# Mutating a nanobody against an Ada metal-binding domain protein

The target is an Ada DNA repair metal-binding domain-containing protein from Actinomycetes.

Target sequence: MVNPALYGVSTTRIFCRFGCPSRPPKPENVIYFLSSSEAVLQGFRPCKRCRPDQAKSPTEAFAEFVCHQLSEMGRADPSRRIDDHAIQLGLSRRQLERIVRASRGQSPRVFIQSACQEVL

Starting nanobody, numbered sequentially along the chain: QVQLQESGGGLVQPGGSLRLSCAASGFTFSNYYMSWVRQAPGEGREWVSFITDNGSIRYYADSVKGRFTIARDNVKNTLYLLMDSLKSDDTAVYYCAKYPSFYHRGYENYWGQGTQVTVSS

The predicted pose of the binder on its target:
């Protein structure tokens, strides 16, 4: 019944929120936490990229979720049309464009291209 | 097998209220982020509202903010959309959507059958 909000990387002693833009850790190095306080008590420090110790607005949380999912879908199928990505997320094309531009300053296509290049 | 069943739609006058329900089965409901999505006649699907797995974060499209409330009951495995101050522009088939969890990587989304909401005078 407990669904953790945070994960720690045992090799680095850094904890992150899910959806962190950092490279995902290997599963064997993951420790789960219910709270920042728990992670700190266990000797972990907050990731500077995703700032799991700070509250996020609902707008920021949704935008991070959308961008994370979009990058995963883009990597899995680089030729998929933006309209099809929007359908998979349950968004109109306009909604997807607005969310990604507000959060990342880029169109969805440019964002996906950048995310795919980061793998290289 | 993932199953999502929407209910609670109907015909209502402008300014009226409805409560939509989405019964979930075939997966651990409390592990998944959920949304309501709607589709008006002749239009593409439009996201309406989003809720995290434990309900701590809820977010709304600008067109429904202040009028709609998303909620979930993780004991009853049910997602809700409380709709107030309904307008003719809200006429659509409403679907609940299961997203992949942040905790488990994936990109498969699942949709219910939908429930019709009609707002007319």
């Amino acid at each position: 019944m407990v669904n953790p909000a945070l994960y720690g990387v045992s090799t680095t002693r850094i904890f992150c929120r899910f959806g962190c833009p950092s490279r995902p850790p290997k599963p064997e190095n993951v420790i789960y936490f219910l709270s920042s306080s728990e992670a700190v008590l266990q000797g972990f420090r907050p990731c500077k990229r995703c700032r799991p110790d700070q509250a996020k607005s609902p707008t920021e949380a949704f935008a991070e979720f959308v961008c994370h999912q979009l990058s995963e879908m883009g990597r899995a199928d680089p030729s998929r049309r933006i309209d099809d990505h929007a359908i998979q997320l349950g968004l109109s094309r306009r909604q997807l464009e607005r969310i990604v531009r507000a959060s990342r300053g880029q169109s969805p296509r440019v964002f996906i291209q950048s995310a795919c290049q980061e793998v290289l | 097998q993932v199953q999502l069943q929407e209910s609670g739609g109907g015909l209502v006058q402008p300014g009226g209220s409805l409560r939509l329900s989405c019964a979930a089965s075939g997966f651990t409901f409390s592990n998944y982020y959920m949304s309501w999505v709607r589709q008006a006649p002749g239009e593409g699907r439009e996201w309406v509202s989003f809720i995290t797995d434990n309900g701590s974060i809820r977010y709304y499209a600008d067109s429904v903010k202040g009028r709609f409330t998303i909620a979930r009951d993780n004991v009853k495995n049910t997602l809700y959309l409380l709709m107030d101050s309904l307008k003719s522009d809200d006429t659509a088939v409403y679907y609940c959507a299961k997203y992949p969890s942040f905790y488990h990587r994936g990109y498969e989304n699942y949709w219910g059958q939908g429930t019709q909401v009609t707002v007319s005078s």

All structures and binding effects described here are computed predictions, not experimental measurements.

## F50I+F102Y

What happens when the binder trades a CDR2 ring for isoleucine and gains a hydroxyl in CDR3?

The variant ranks worse than the starting design, which remains the template, the best design so far. Binder F50 rests against target F62 and F65, while binder F102 meets target F18, G19, F65 and H68. The variant cannot be placed reliably, and either mutation could be responsible.

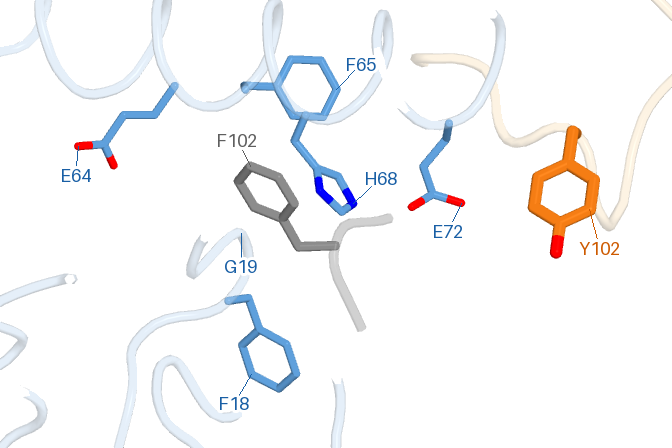
F102Y overlaid on the template's pose, with the old side chain gray, the new one orange, and target F18, G19, E64, F65, H68 and E72 blue. These views use one predicted model apiece and draw its polar contacts as dashes; a bond that most other predictions lack is treated as absent in the text.

## Y33V

Can valine stand in for this CDR1 tyrosine?

Predicted affinity falls, so the template stays. Binder Y33 leans on target F65. Valine is hydrophobic but may be too short to reach that ring, although its own position is uncertain.

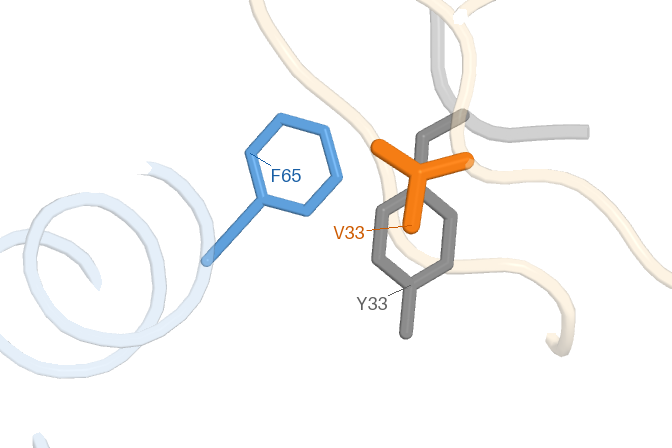
Y33V beside target F65.

## Y99M

How does a flexible methionine compare with tyrosine in CDR3?

It is inferior by the score and is dropped. Binder Y99 touches target F65 and L89 and hydrogen-bonds to the L89 backbone. No dependable pose emerges for the variant, but methionine lacks both the ring and the hydroxyl that probably support these contacts.

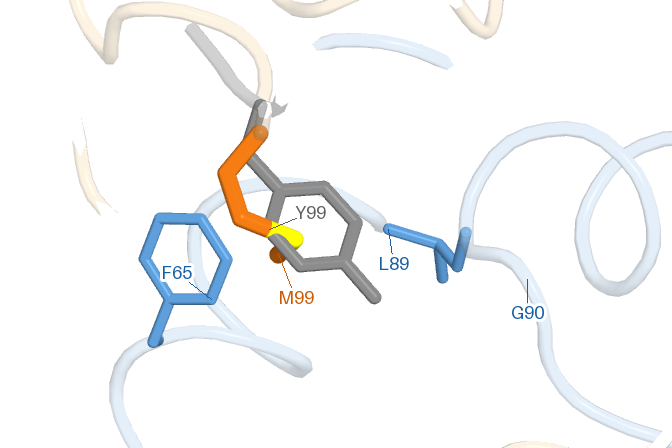
Y99M overlaid on the template's pose, with target F65, L89 and G90.

## N31Q+Y33L

What do a longer amide and a leucine do in CDR1?

The pair ranks worse and is set aside. Binder N31 only grazes target N3, whereas binder Y33 lies against target F65. Losing the aromatic ring is a plausible cause, as with valine, but the pose is unresolved and N31Q may contribute.

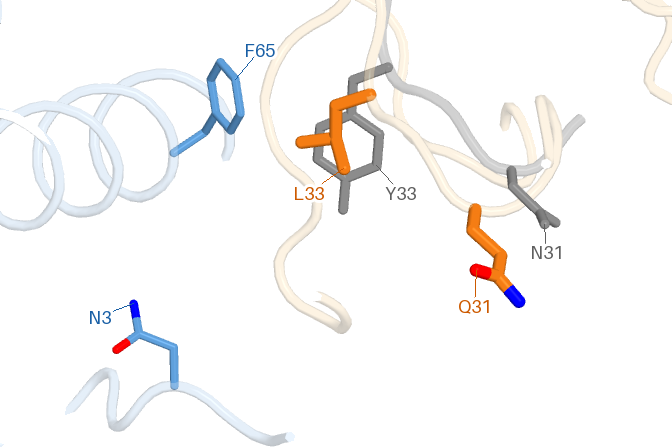
N31Q+Y33L with target N3 and F65.

## Y99R

Does binder position 99 suit a positive charge?

Predicted affinity falls, and tyrosine stays. Arginine could in principle donate a hydrogen bond to the backbone of target L89, but its charge may be a poor match for the nonpolar side chains of target F65 and L89. Its contacts cannot be assigned with confidence.

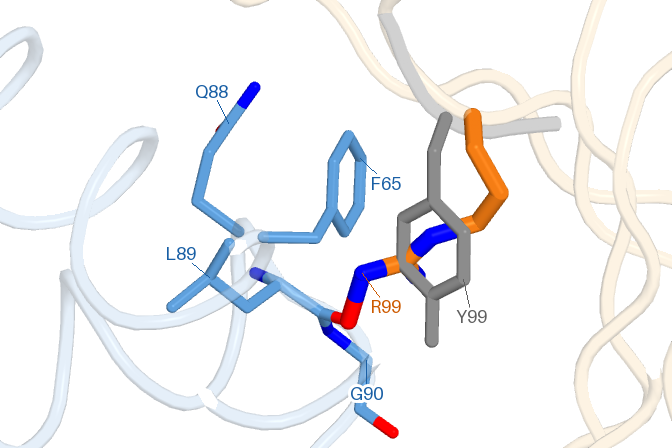
Y99R with target F65, Q88, L89 and G90.

## F50S+G106E

What follows from putting serine in CDR2 and glutamate in CDR3?

The variant is inferior by the score and is discarded. Serine probably cannot cover target F62 and F65 as binder F50 does. Binder G106 only brushes target Q69, but replacing glycine can restrict a loop's shape. With paired mutations and no reliable pose, these explanations remain entangled.

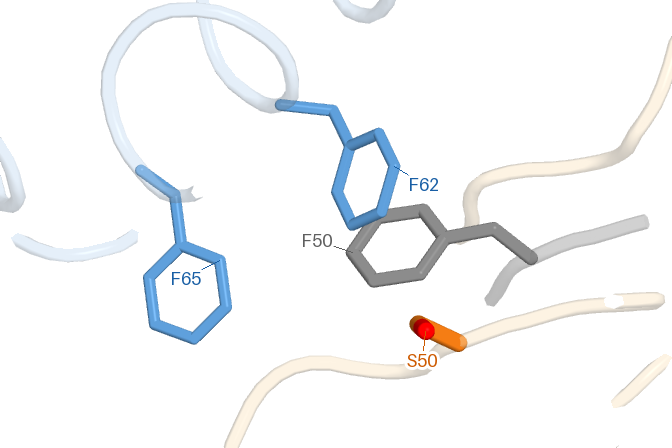
F50S with target F62 and F65.

## Y99F

What if binder Y99 loses only its hydroxyl?

The design ranks worse, leaving the template unchanged. Phenylalanine keeps the ring, but its side chain cannot hydrogen-bond to the backbone of target L89. Although the new pose is uncertain, the methionine, arginine and phenylalanine results together suggest that this site favors a hydroxyl held in place by a ring.

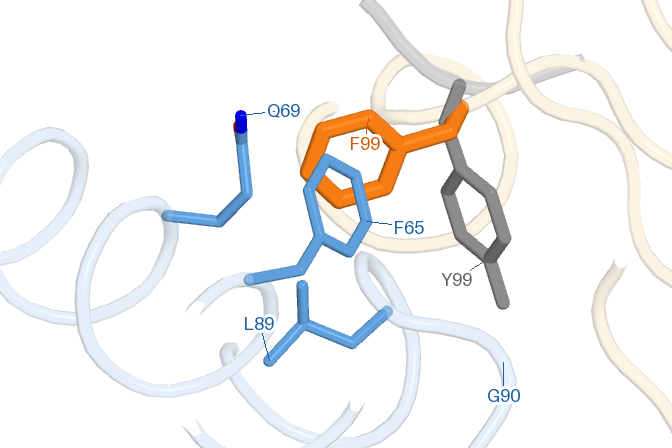
Y99F overlaid on the template's pose, with target F65, Q69, L89 and G90.

## F102L+N109E

How does CDR3 respond to leucine at 102 and an acid at 109?

Predicted affinity falls, and the pair is not kept. Binder N109 hydrogen-bonds to the backbone of target Q88, and glutamate cannot replace an amide as a donor. Leucine also removes the ring beside target F18 and F65. Either could matter, and the variant has no trustworthy placement.

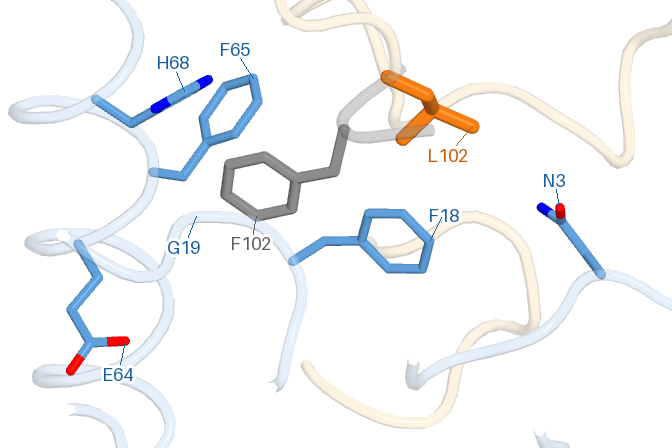
F102L overlaid on the template's pose, with target N3, F18, G19, E64, F65 and H68.

## R105H

What does histidine do in place of this CDR3 arginine?

The ranking is about the same, so arginine stays. Binder R105 forms a salt bridge with target E72 but also sits near the positive target R75. Histidine makes no lasting contact, and binder Y103 loses touch with target N3. Removing an attraction and a repulsion together may roughly cancel out.

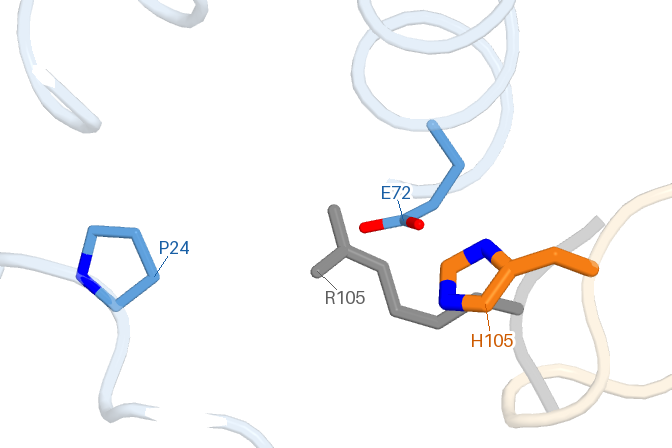
R105H with target P24 and E72.

## I57H+R105E

How does a CDR2 histidine fare alongside a charge reversal in CDR3?

The combination ranks worse and is dropped. Binder I57 fits against target P58 and A61, a small nonpolar patch that may suit histidine less well. Glutamate at binder position 105 could also repel target E72. Both ideas are tentative, since the variant's binding arrangement is unclear.

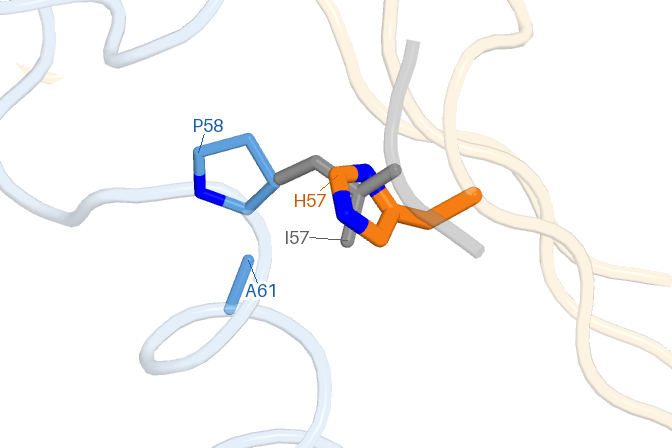
I57H with target P58 and A61.

## S30G

Does removing this CDR1 side chain matter?

Predicted affinity is essentially unchanged, and the template stands. Neither serine nor glycine holds a steady contact with the target here, which fits the neutral result.

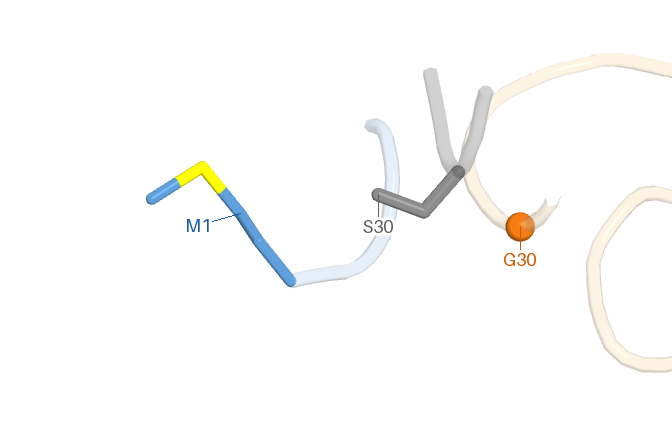
S30G with target M1.

## Y59S+F102L

What happens when aromatic residues in CDR2 and CDR3 both become smaller?

The variant is far superior by the score and becomes the template. Binder S59 keeps the tyrosine's contacts with target P58 and F62 but gives up target T59. Binder L102 still meets target F18 and F65, while leaving target G19 and H68.

Lost contacts alone do not explain the gain, though smaller side chains may let the surfaces settle together more comfortably. Neither mutation can take sole credit. F102L also appears in the lower-ranking F102L+N109E, so the accompanying mutation matters.

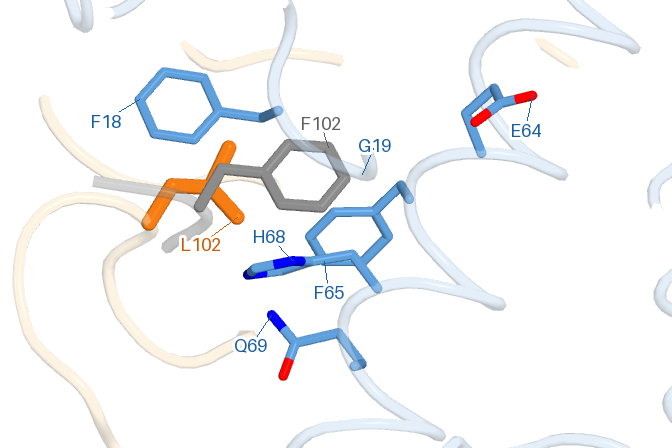
F102L with target F18, G19, E64, F65, H68 and Q69.

## N54V+Y107D

On this template, what do valine in CDR2 and aspartate in CDR3 change?

The design ranks about level, and neither mutation is adopted. Binder N54 skims target V2, and binder Y107 lies along target E72, M73 and A76. Neither replacement keeps a steady contact, suggesting that the tyrosine's patch contributes little, unless the two mutations offset each other.

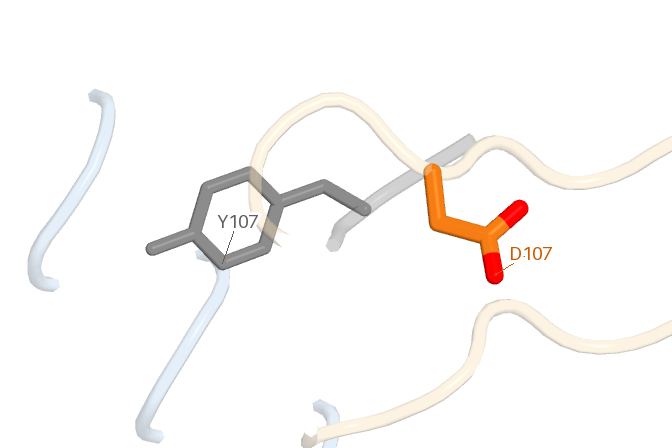
Y107D with the template overlaid on the variant's pose and no target residue near enough to draw.

## Y33I

Can isoleucine fill the place of binder Y33?

Predicted affinity falls sharply, so tyrosine remains. Its ring still contacts target F65 in the template, while the variant cannot be positioned with confidence. After valine and leucine, this result suggests that hydrophobicity alone is insufficient, and that tyrosine's flat ring, reach or hydroxyl matters.

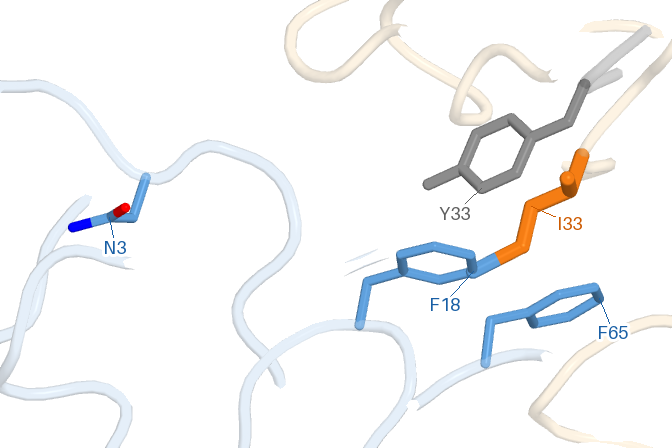
Y33I with target N3, F18 and F65.

## Y103S

What comes of shrinking this CDR3 tyrosine to serine?

The ranking hardly moves, and the template is retained. Binder Y103 touches target N3, P4 and Y32. Serine gives up those contacts, and binder L102 also loses target F18. The tyrosine seems to bring little net benefit, for reasons the contacts do not reveal.

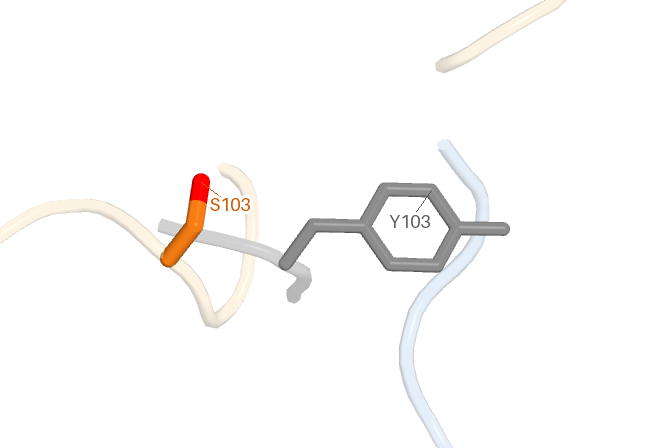
Y103S with the template overlaid on the variant's pose and no target residue within drawing range.

## D53R

What is the effect of reversing this CDR2 charge?

The variant is inferior by the score, so aspartate stays. Binder D53 sits against target N3 and hydrogen-bonds to its backbone, whereas arginine finds no stable partner. A short hydrogen-bond acceptor probably fits this stretch of the target better than a long, positive donor.

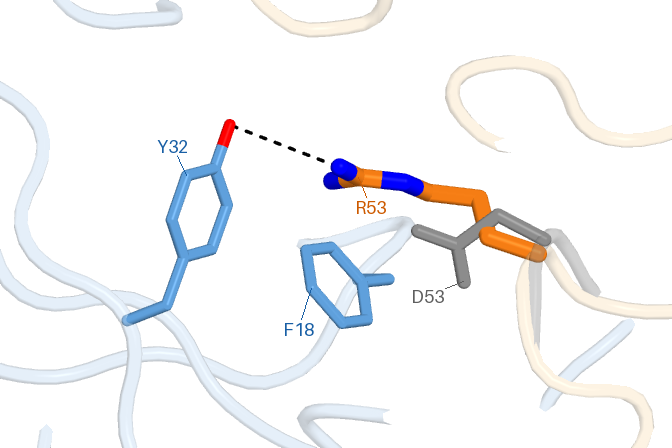
D53R with the template overlaid on the variant's pose, showing target F18 and Y32.

## Y103I

How does a branched hydrophobic side chain fare at binder position 103?

Predicted affinity rises, and this variant becomes the template. Isoleucine keeps contact with target P4 and Y32 and exchanges target N3 for F18. Elsewhere, binder N31 gains target V2, binder Y33 gains target N3, and binder L102 forms a backbone hydrogen bond to target N3. Binder Y107 loses target E72.

Isoleucine may supply nonpolar contact that serine cannot, while leaving more room than tyrosine for the target's N-terminal segment.

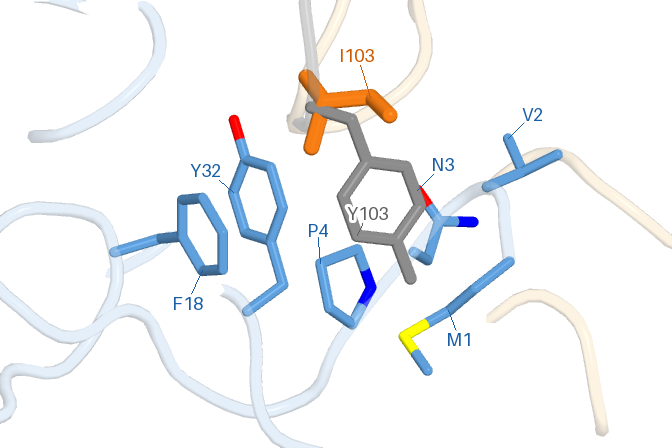
Y103I with target M1, V2, N3, P4, F18 and Y32.

## Y33G

What if binder position 33 has no side chain?

The design ranks far worse and is discarded. Binder Y33 now touches both target N3 and F65. Glycine offers nothing to span them and may also loosen CDR1, although no reliable pose is available to confirm this.

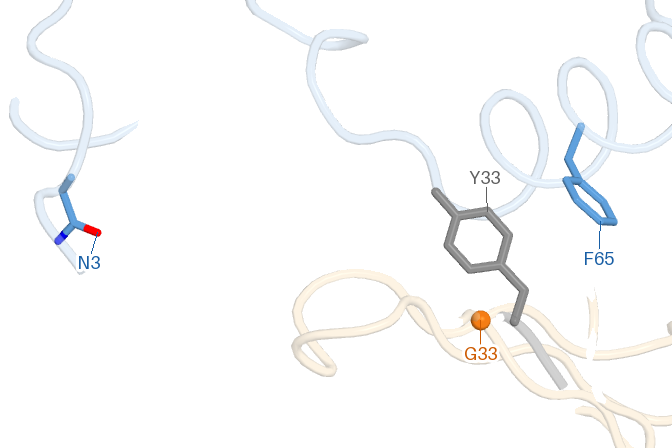
Y33G with target N3 and F65.

## Y59S+F102L+Y103I

The best design overall carries these mutations and ranks far better than the start. Its interface is predicted with moderate confidence.

Final sequence: QVQLQESGGGLVQPGGSLRLSCAASGFTFSNYYMSWVRQAPGEGREWVSFITDNGSIRSYADSVKGRFTIARDNVKNTLYLLMDSLKSDDTAVYYCAKYPSLIHRGYENYWGQGTQVTVSS

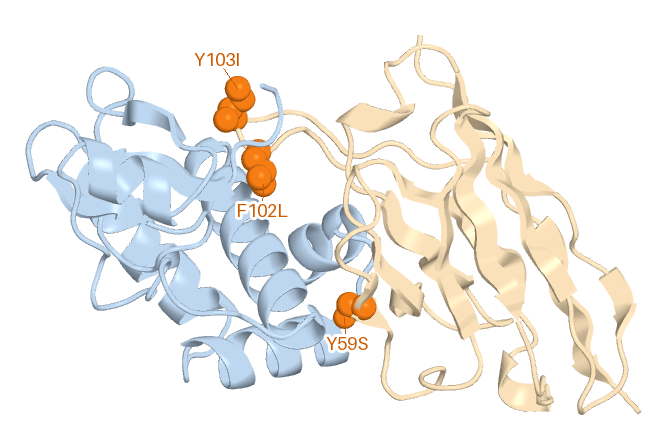
The final complex, with the target pale blue, the binder pale orange and the side chains of Y59S+F102L+Y103I as orange spheres.

The predictions favor a binder that surrounds target F65 with Y33, F50, Y99 and L102. The evidence is clearest for tyrosine at binder positions 33 and 99, where every replacement tried ranks worse; at 99, the hydrogen bond to the backbone of target L89 appears important. Binder F50 and I57 supply nonpolar contacts and binder N109 bonds to the backbone of target Q88, though each is mutated only in pairs. Untested framework residues V37, R45, W47 and W111 meet the target's G90 to S92 loop.

Near the target's N-terminus, the predictions favor a compact hydrophobic isoleucine at binder position 103 and aspartate over arginine at 53. Serine at binder position 59 and leucine at 102 are favored as a pair. Binder positions 30, 54 and 107 appear tolerant, and 105 accepts histidine.

For predicted affinity, the changes to avoid are aliphatic residues or glycine at binder position 33, loss of the tyrosine at 99, even its hydroxyl alone, and arginine at 53. Removing the ring at 50 is probably also unfavorable.